# An antibody against the helix and strand face of an HMA domain

A phenylalanine stands out from a helix of the target, an HMA domain-containing protein from the Terrabacteria group. Charged residues share its helix, and an acidic loop leads from there into the neighboring strands. The binder is an antibody Fv. All structures and binding outcomes described here come from computation, not measurement.

Target sequence, possibly one domain of a larger protein: MTRTYIVEGMKNERAVRRIERALFRIDDISYEINFEQSTVIVFFSKMVDDDKVISAISRAGYRAMRL

Starting design: VH: QVQLVQSGAEVKKPGSSVKVSCKASGGTLSNRIVSWVRQAPGQGLEWMGRIAPRADATNYAQKFQGRVTITADESTSTAYMELSSLRSEDTAVYYCASINLQNPRLGNAFDIWGQGTMVTVSS VL: DIQMTQSPSSLSASVGDRVTITCRASQGISSFLAWYQQKPGKAPKLLIYDASKLQTGVPSRFSGSGSGTDFTFTISSLQPEDIATYYCQQTKNNRLTFGGGTKVEIK

Co-folded model of the target and the binder:
């Protein structure tokens, strides 16, 4: 199950690094960070958890919205 | 096509350390997570740990916690695994393997593997 | 950690036979399971991911099925080049684990 998020404020390599560190700590997902489109694609196990992803990105200092 | 090319075979004495390199050719490690997996002669595959090179973030198998250090240098597209306090049971082929973050549907499956590095610890 | 129990540990079959290998996880892993082929002296090669999805370039005689804790890998018609050891791997969490392997030989 895949979800795509728009991430506001992902404007440089430091932002990408911080967002990846937050996503790296989440079990049961894989992710793709597309800097040019300011998106994160997350592949969940069978249960989607948008709040877990959005909260992790928020704690890294960035705002994510599900597409 | 990205390929993972590992450093050459090593012979080590008990108590020493070994550092194996894994260089990405035909691409970078920025969109990959690199794991290290070892295989003792005639035995199965054993995951040791992984690094997200772009994030400089690691996690290790409990068995190797405290003895293994995994690092990466993005400028050279090279990951490293260092195993300290070597014992004869550490004799194995050490593989690097990676997942492709640009294809998240693969999950944590390793789509490319290095050729392996034989490390022999002679007692 | 999630333990992966693979059976049988070895098997012999004739060319053209159907070969079945099983893998059981100690807890639910959904469909997060991969299968690898390792020929002697070579690195493992990914055959199947997400329990049943065939990696690009892998012959269609290879297939996988299952979800939850019980998984099956099948070679529909064994070929001489399929002599190898096959491994399952759970890909559910960040502490990856492998099955013990199944050595496949030709009679």
């Amino acid at each position: 199950m895949t979800r795509t998020y728009i991430v506001e404020g992902m404007k440089n390599e430091r932002a990408v690094r911080r967002i990846e560190r937050a996503l790296f700590r989440i079990d049961d997902i894989s992710y793709e960070i597309n800097f040019e489109q300011s998106t994160v694609i997350v592949f969940f196990s069978k249960m989607v958890d948008d709040d877990k992803v959005i909260s992790a990105i928020s704690r890294a200092g960035y705002r994510a919205m599900r597409l | 096509q990205v390929q993972l090319v590992q450093s050459g075979a090593e012979v080590k004495k008990p108590g020493s350390s070994v550092k194996v390199s894994c260089k990405a050719s035909g691409g970078t490690l920025s969109n990959r997570i690199v794991s290290w997996v070892r295989q003792a002669p005639g035995q199965g595959l054993e995951w040791m740990g992984r690094i997200a090179p772009r994030a400089d973030a690691t996690n290790y198998a409990q068995k190797f916690q405290g003895r293994v250090t995994i690092t990466a240098d993005e400028s050279t597209s090279t990951a490293y695994m260092e195993l300290s306090s070597l014992r004869s049971e550490d004799t194995a082929v050490y593989y690097c393997a990676s997942i492709n973050l640009q294809n998240p549907r693969l999950g944590n499956a390793f789509d490319i593997w290095g050729q392996g590095t034989m490390v022999t610890v002679s007692s | 950690d999630i333990q992966m129990t693979q059976s049988p540990s070895s098997l012999s079959a004739s060319v053209g036979d159907r070969v079945t290998i099983t893998c059981r996880a100690s807890q639910g892993i959904s469909s997060f399971l991969a299968w690898y082929q390792q020929k002697p002296g070579k690195a493992p090669k990914l055959l199947i991911y997400d329990a049943s999805k065939l990696q690009t370039g892998v012959p269609s005689r290879f297939s996988g099925s299952g979800s939850g804790t019980d998984f099956t890998f099948t070679i529909s018609s064994l070929q001489p080049e399929d002599i190898a050891t096959y491994y399952c791997q759970q890909t559910k969490n960040n502490r990856l684990t492998f099955g013990g392997g199944t050595k496949v030989e030709i009679k």

Numbering runs sequentially along each chain and follows no antibody scheme. Antibody residues are marked heavy or light, and unmarked residues belong to the target.

At the start, heavy I33, R50, A52 and A57 surround the phenylalanine, F24. Heavy CDR2 also follows the helix past E20 and R21, heavy CDR3 crosses the strand from S30 to E32, and light CDR3 meets D27 and D28. Each mutant is built on the best design so far and compared with it.

## The acidic loop and the adjoining strand

We begin with heavy N31->D and light N94->D. Heavy N31 only grazes I33, whereas light N94 hydrogen bonds to D27 and the F24 backbone. Predicted affinity falls sharply, and the mutant cannot be placed reliably on the target. A carboxylate at light 94 would lose the amide's hydrogen bond donor and face the negative D27, though either change could be responsible.

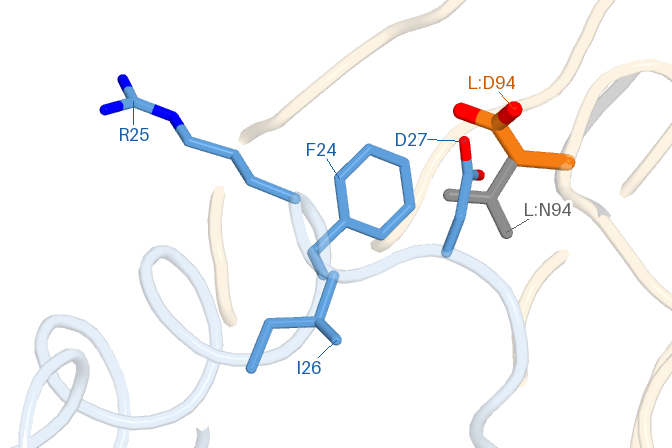
Light N94->D, laid onto the earlier pose near F24, I26 and D27, with the old side chain gray, the new one orange and target residues blue. Here and below, any dashes link polar atoms that lie close in one sampled model; a bond that most other predictions lack is treated as absent in the text.

Heavy G107->E adds a side chain where glycine just brushes S30. This mutant is expected to be a much weaker binder. Its position on the target is uncertain, but repulsion from nearby D28 is a reasonable guess.

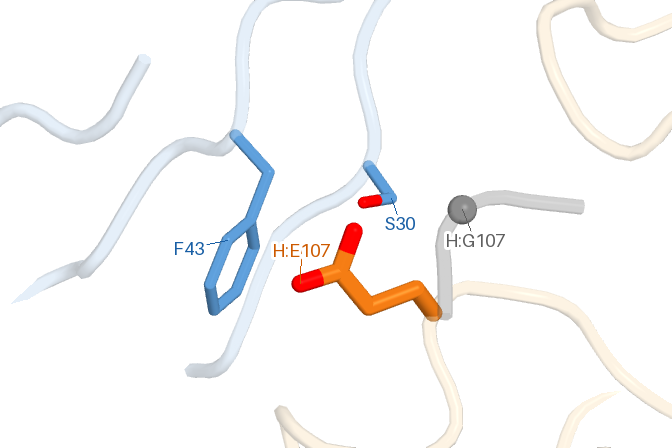
Heavy G107->E, with S30 and F43.

Heavy G107->R replaces the same glycine beside S30. Predicted affinity rises, and this becomes the best design so far. The arginine lies against D28, I29 and S45 and hydrogen bonds to the backbones of D28 and F43. Elsewhere, heavy P104 gains contact with F43, and light N94 bonds to the I26 backbone. The long side chain probably helps by filling space that glycine leaves empty.

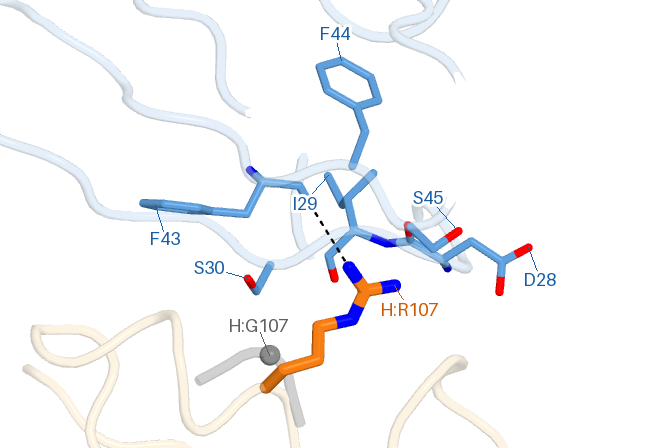
Heavy G107->R, with D28, I29, S30, F43 and S45.

## The heavy chain around F24 and Y31

Heavy N59->P changes a residue resting against F24. The change is computed to be strongly unfavorable, and no dependable complex emerges. Proline restricts the backbone and lacks an amide hydrogen, so it may distort this side of the F24 pocket.

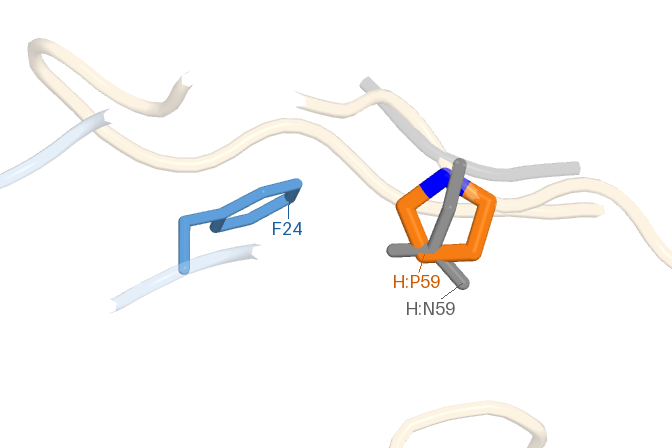
Heavy N59->P, laid onto the earlier pose beside F24.

The next mutant combines heavy A55->R and heavy P104->E. The alanine sits against E20 and R21, with its backbone bonded to R21, and the proline contacts F43. Predicted binding is far weaker, with the binding geometry unresolved. Arginine may crowd the helix, or glutamate may disturb the loop over F43; this pair cannot distinguish the two.

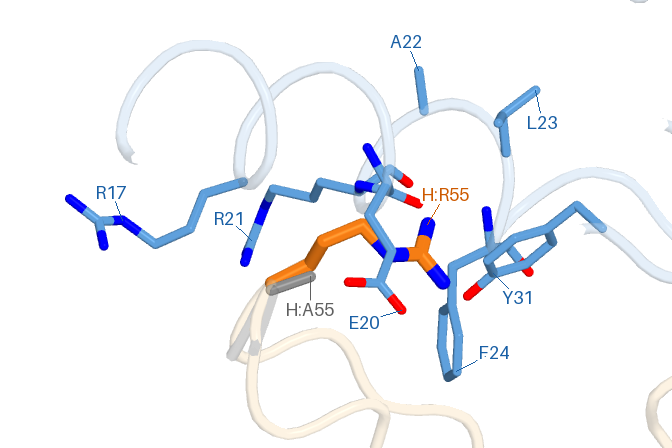
Heavy A55->R, laid onto the earlier pose near R17, E20, R21 and F24.

Heavy L101->G removes a side chain that leans on Y31. Predicted affinity falls steeply. Glycine scarcely reaches Y31 or E32, and although heavy R107 gains a bond to the I29 backbone, light K92 now lies near the like-charged K46. The likely cost is leaving the tyrosine uncovered, perhaps along with a floppier loop.

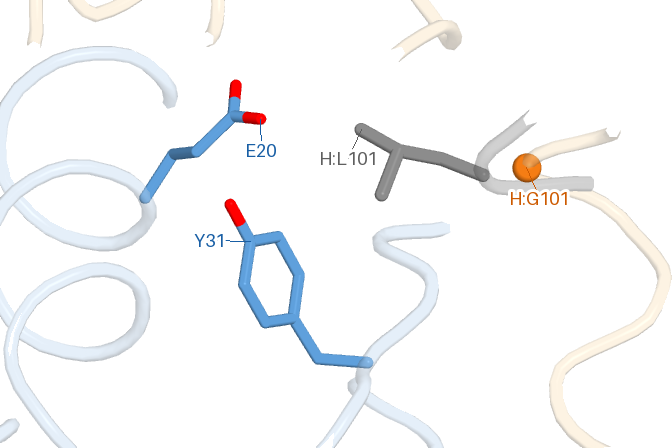
Heavy L101->G, with E20 and Y31.

With heavy R50->G, we change a residue that both contacts F24 and hydrogen bonds to its backbone. A much weaker binder is expected, and the model finds no convincing placement. Glycine can supply neither interaction, so the pocket presumably loses a wall.

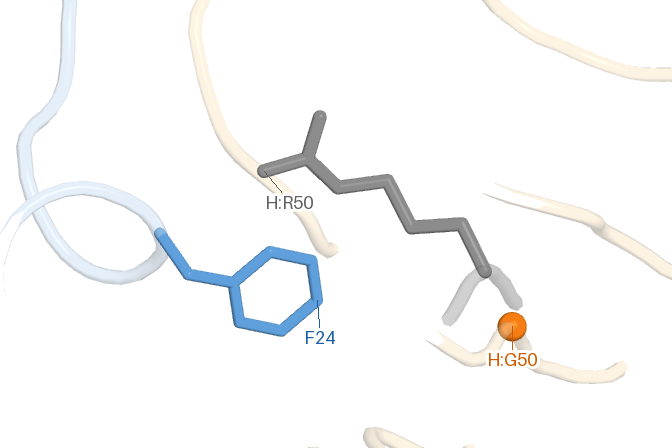
Heavy R50->G, with F24.

## Contacts near D28, F43 and R21

Heavy P104->D is paired with light K92->E. The proline rests on F43, and the lysine forms a salt bridge with D28. Together the changes are computed to be highly unfavorable. Heavy D104 still touches F43, while light E92 contacts and hydrogen bonds to S45, and light N94 rearranges its bonds to D27. Losing the salt bridge is a plausible cause, but so is losing the rigid proline.

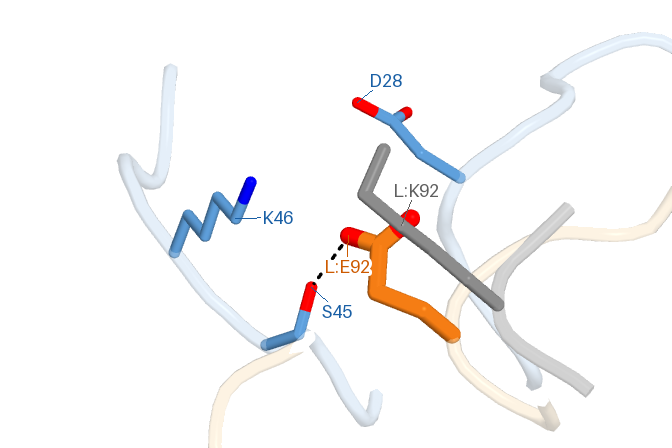
Light K92->E, with D28, S45 and K46.

Heavy R107->F replaces the arginine that spans D28, I29 and S45 and bonds to the D28 and F43 backbones. Predicted affinity is essentially unchanged, and arginine stays. The ring makes no such bonds but lies against D28, I29, S30, F43 and S45. Light F32 and K92 gain contacts with F43 and S45 respectively, while light N93 leaves D27. Apparently this space can be filled without a positive charge.

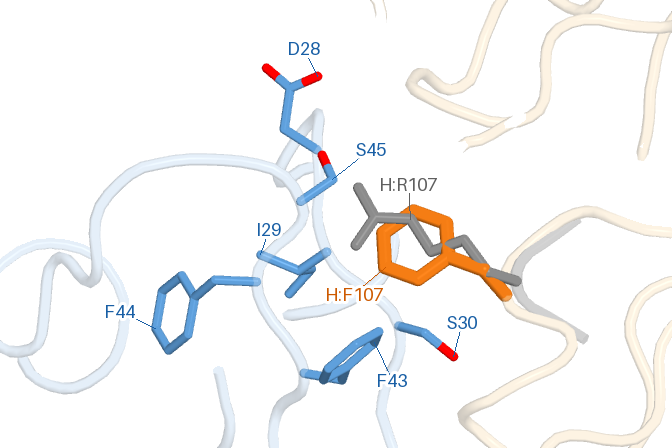
Heavy R107->F, with D28, I29, S30, F43 and S45.

Heavy D56->N alters a residue whose backbone hydrogen bonds to R21. Predicted binding stays about level, so the change is not kept. Asparagine makes only slight contact with R21, and light K92 comes near K46. Neither the aspartate's charge nor that backbone bond seems essential.

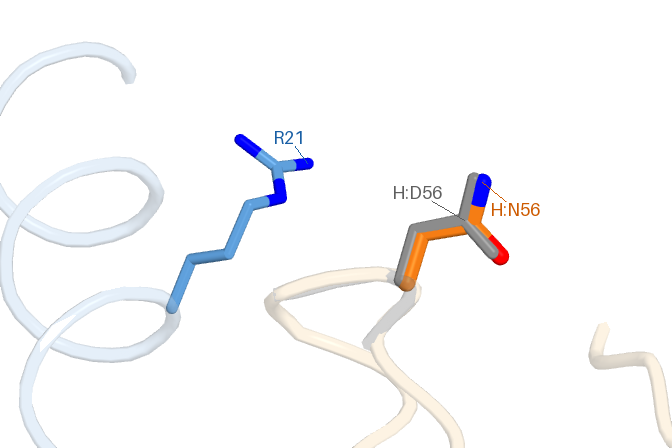
Heavy D56->N, with R21.

Light N93->D changes an asparagine lying against D27. Predicted affinity falls a long way. The new carboxylate sits close to D28, light K92 approaches K46, and heavy R107 trades contact with S45 for a bond to the I29 backbone. Since the side chain keeps nearly the same shape, repulsion from the acidic loop is the simplest explanation.

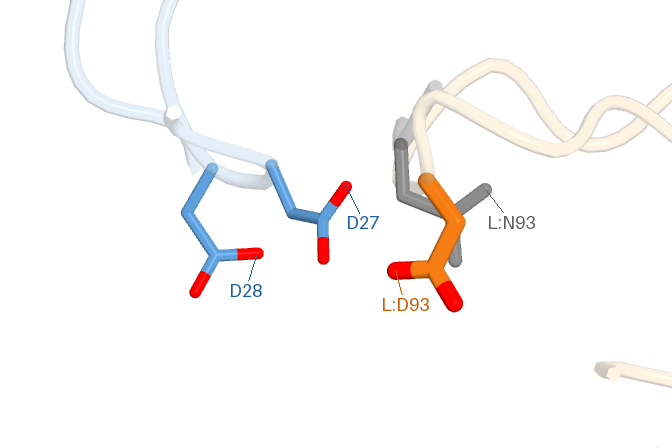
Light N93->D, with D27 and D28.

## Heavy CDR2 along the helix

Heavy R54->W replaces an arginine that lies along V16 and E20 and forms a salt bridge with E20. The mutant is expected to bind far more weakly, and it has no trustworthy modelled position. Tryptophan cannot pair with the glutamate, and its rigid ring may also fit poorly.

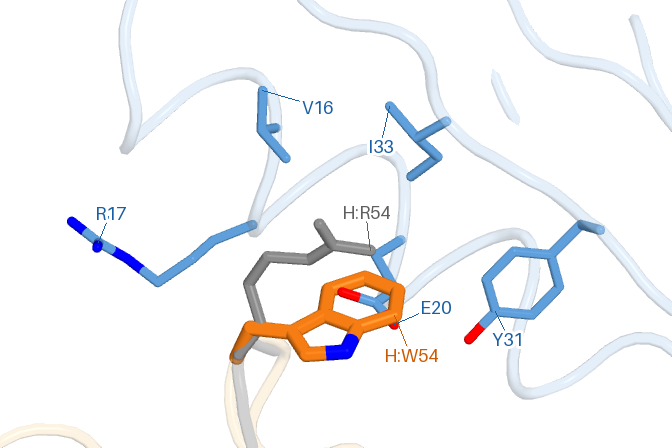
Heavy R54->W, laid onto the earlier pose near V16, R17, E20 and Y31.

Heavy N59->D comes with heavy Q102->S. The asparagine contacts F24, and the glutamine only skims E32. Predicted binding is stronger, and both changes enter the best design so far. The new residues keep much the same contacts, while the heavy T58 backbone gains a hydrogen bond to R25. An acid may suit the neighborhood of R25, or serine may ease the fit near E32, but neither change is tested alone.

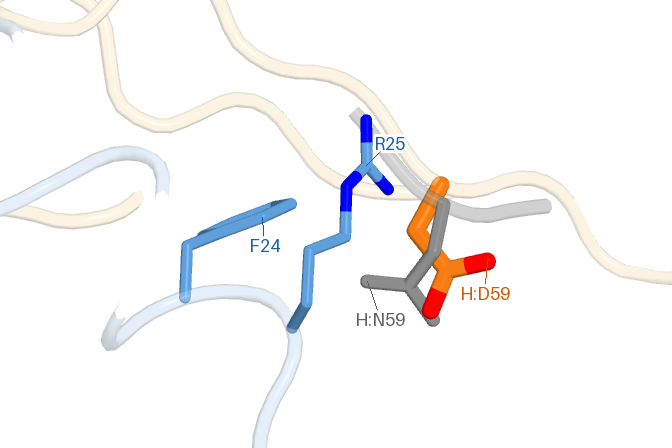
Heavy N59->D, with F24 and R25.

Heavy A55->Y and heavy D56->A change neighbors whose backbones bond to R21, with the alanine also tucked against E20 and R21. The pair is computed to be very unfavorable and yields no reliable placement. Both mutants with a large residue at heavy 55 fare badly, which suggests limited room, although each carries another change.

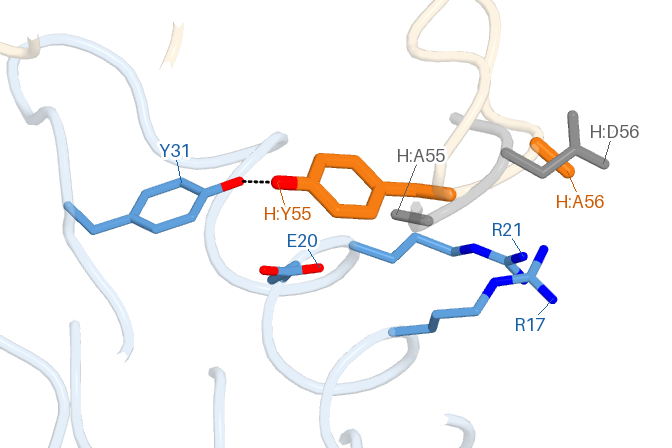
Heavy A55->Y and heavy D56->A, with R17, E20, R21 and Y31.

## The rim, heavy CDR3 and the E20 region

Light S30->N changes a residue in glancing contact with S45. Predicted affinity hardly moves, and serine is retained. Asparagine brushes S45 and K46, probably too lightly to matter.

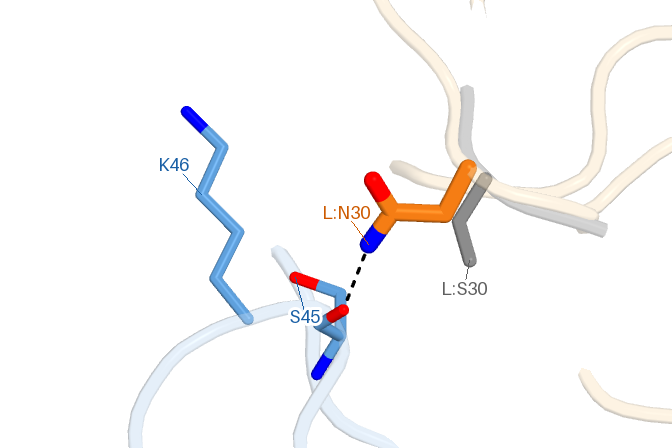
Light S30->N, with S45 and K46.

Heavy I99->V shortens a residue with no consistent target contact. This mutant is expected to be a stronger binder and becomes the best design so far. Valine has no consistent contact either, but heavy R107 now rests on S30 instead of S45 and hydrogen bonds to both. The effect is presumably indirect, with the smaller residue letting heavy CDR3 settle differently.

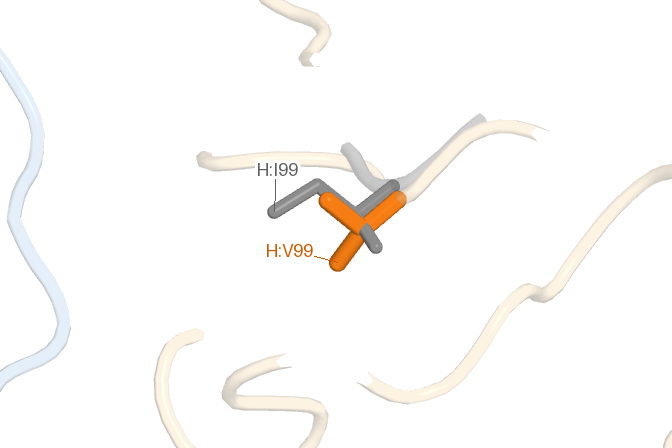
Heavy I99->V, with no target residue close enough to be drawn.

Heavy L101->K substitutes for the leucine on Y31. Predicted binding is about the same, and leucine stays. Lysine keeps the Y31 contact and adds a salt bridge to E20, while heavy R54 loses its packing against E20. Its hydrocarbon stem seems to cover the tyrosine as glycine cannot, and the new charge pair may simply compete with the existing one.

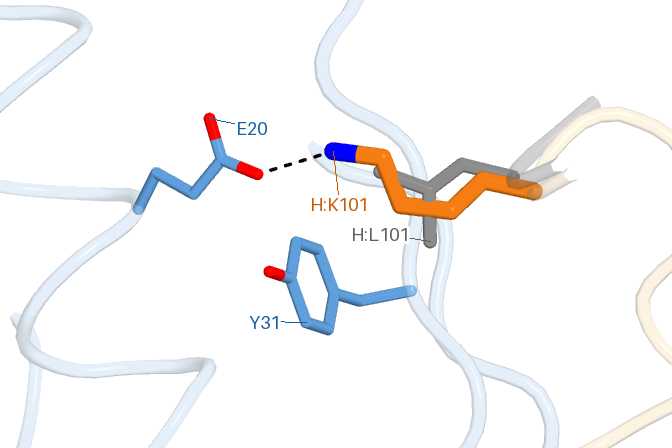
Heavy L101->K, with E20 and Y31.

Heavy R54->L changes the arginine that contacts V16 and pairs with E20. Predicted affinity falls, so arginine is kept. Leucine contacts R17 instead, and the salt bridge is gone. Taken with the tryptophan result, this suggests that nonpolar bulk does not replace the charge pair.

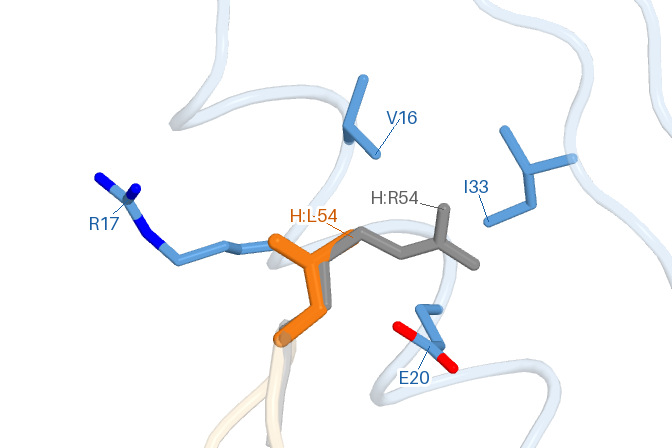
Heavy R54->L, with V16, R17, E20 and I33.

## The assembled interface

The best design overall carries heavy N59->D, I99->V, Q102->S and G107->R, with the light chain unchanged. Its predicted binding is much stronger than that of the starting design, and its interface is modelled with confidence. In this model, heavy S102 also hydrogen bonds to E32.

Final design: VH: QVQLVQSGAEVKKPGSSVKVSCKASGGTLSNRIVSWVRQAPGQGLEWMGRIAPRADATDYAQKFQGRVTITADESTSTAYMELSSLRSEDTAVYYCASVNLSNPRLRNAFDIWGQGTMVTVSS VL: DIQMTQSPSSLSASVGDRVTITCRASQGISSFLAWYQQKPGKAPKLLIYDASKLQTGVPSRFSGSGSGTDFTFTISSLQPEDIATYYCQQTKNNRLTFGGGTKVEIK

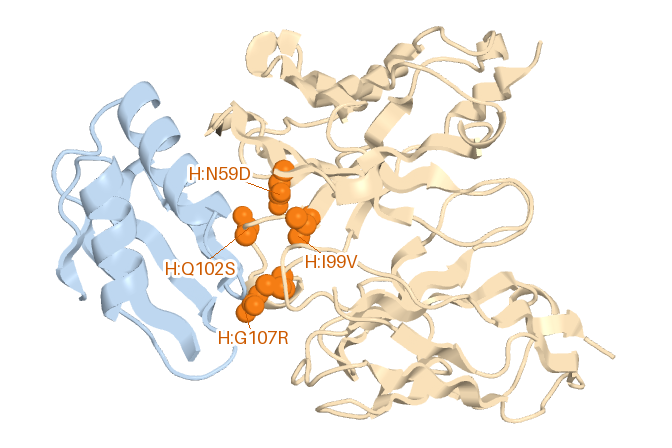
The whole final complex, with the target pale blue, the binder pale orange and side chains that differ from the start as orange spheres.

## What this target wants from a binder

The predictions favor a pocket around F24, formed by heavy I33, R50, A52, A57 and D59, with heavy R50 also bonding to the target backbone. Along the helix, they favor arginine at heavy 54 to pair with E20, and probably a small residue at heavy 55.

Over the strands, they favor a side chain long enough to cover Y31 at heavy 101, either leucine or lysine, and a large one at heavy 107, either arginine or phenylalanine. Behind the contact surface, valine is preferred to isoleucine at heavy 99. At the acidic loop, the favored design keeps light K92 for D28 and neutral amides at light 93 and 94.

The predictions argue against acids near D27 and D28, most clearly at light 93 and heavy 107, and less certainly at light 92 and 94 and at heavy 104 beside F43. They also disfavor glycine at heavy 50 or 101, proline at heavy 59, and nonpolar replacements for heavy R54.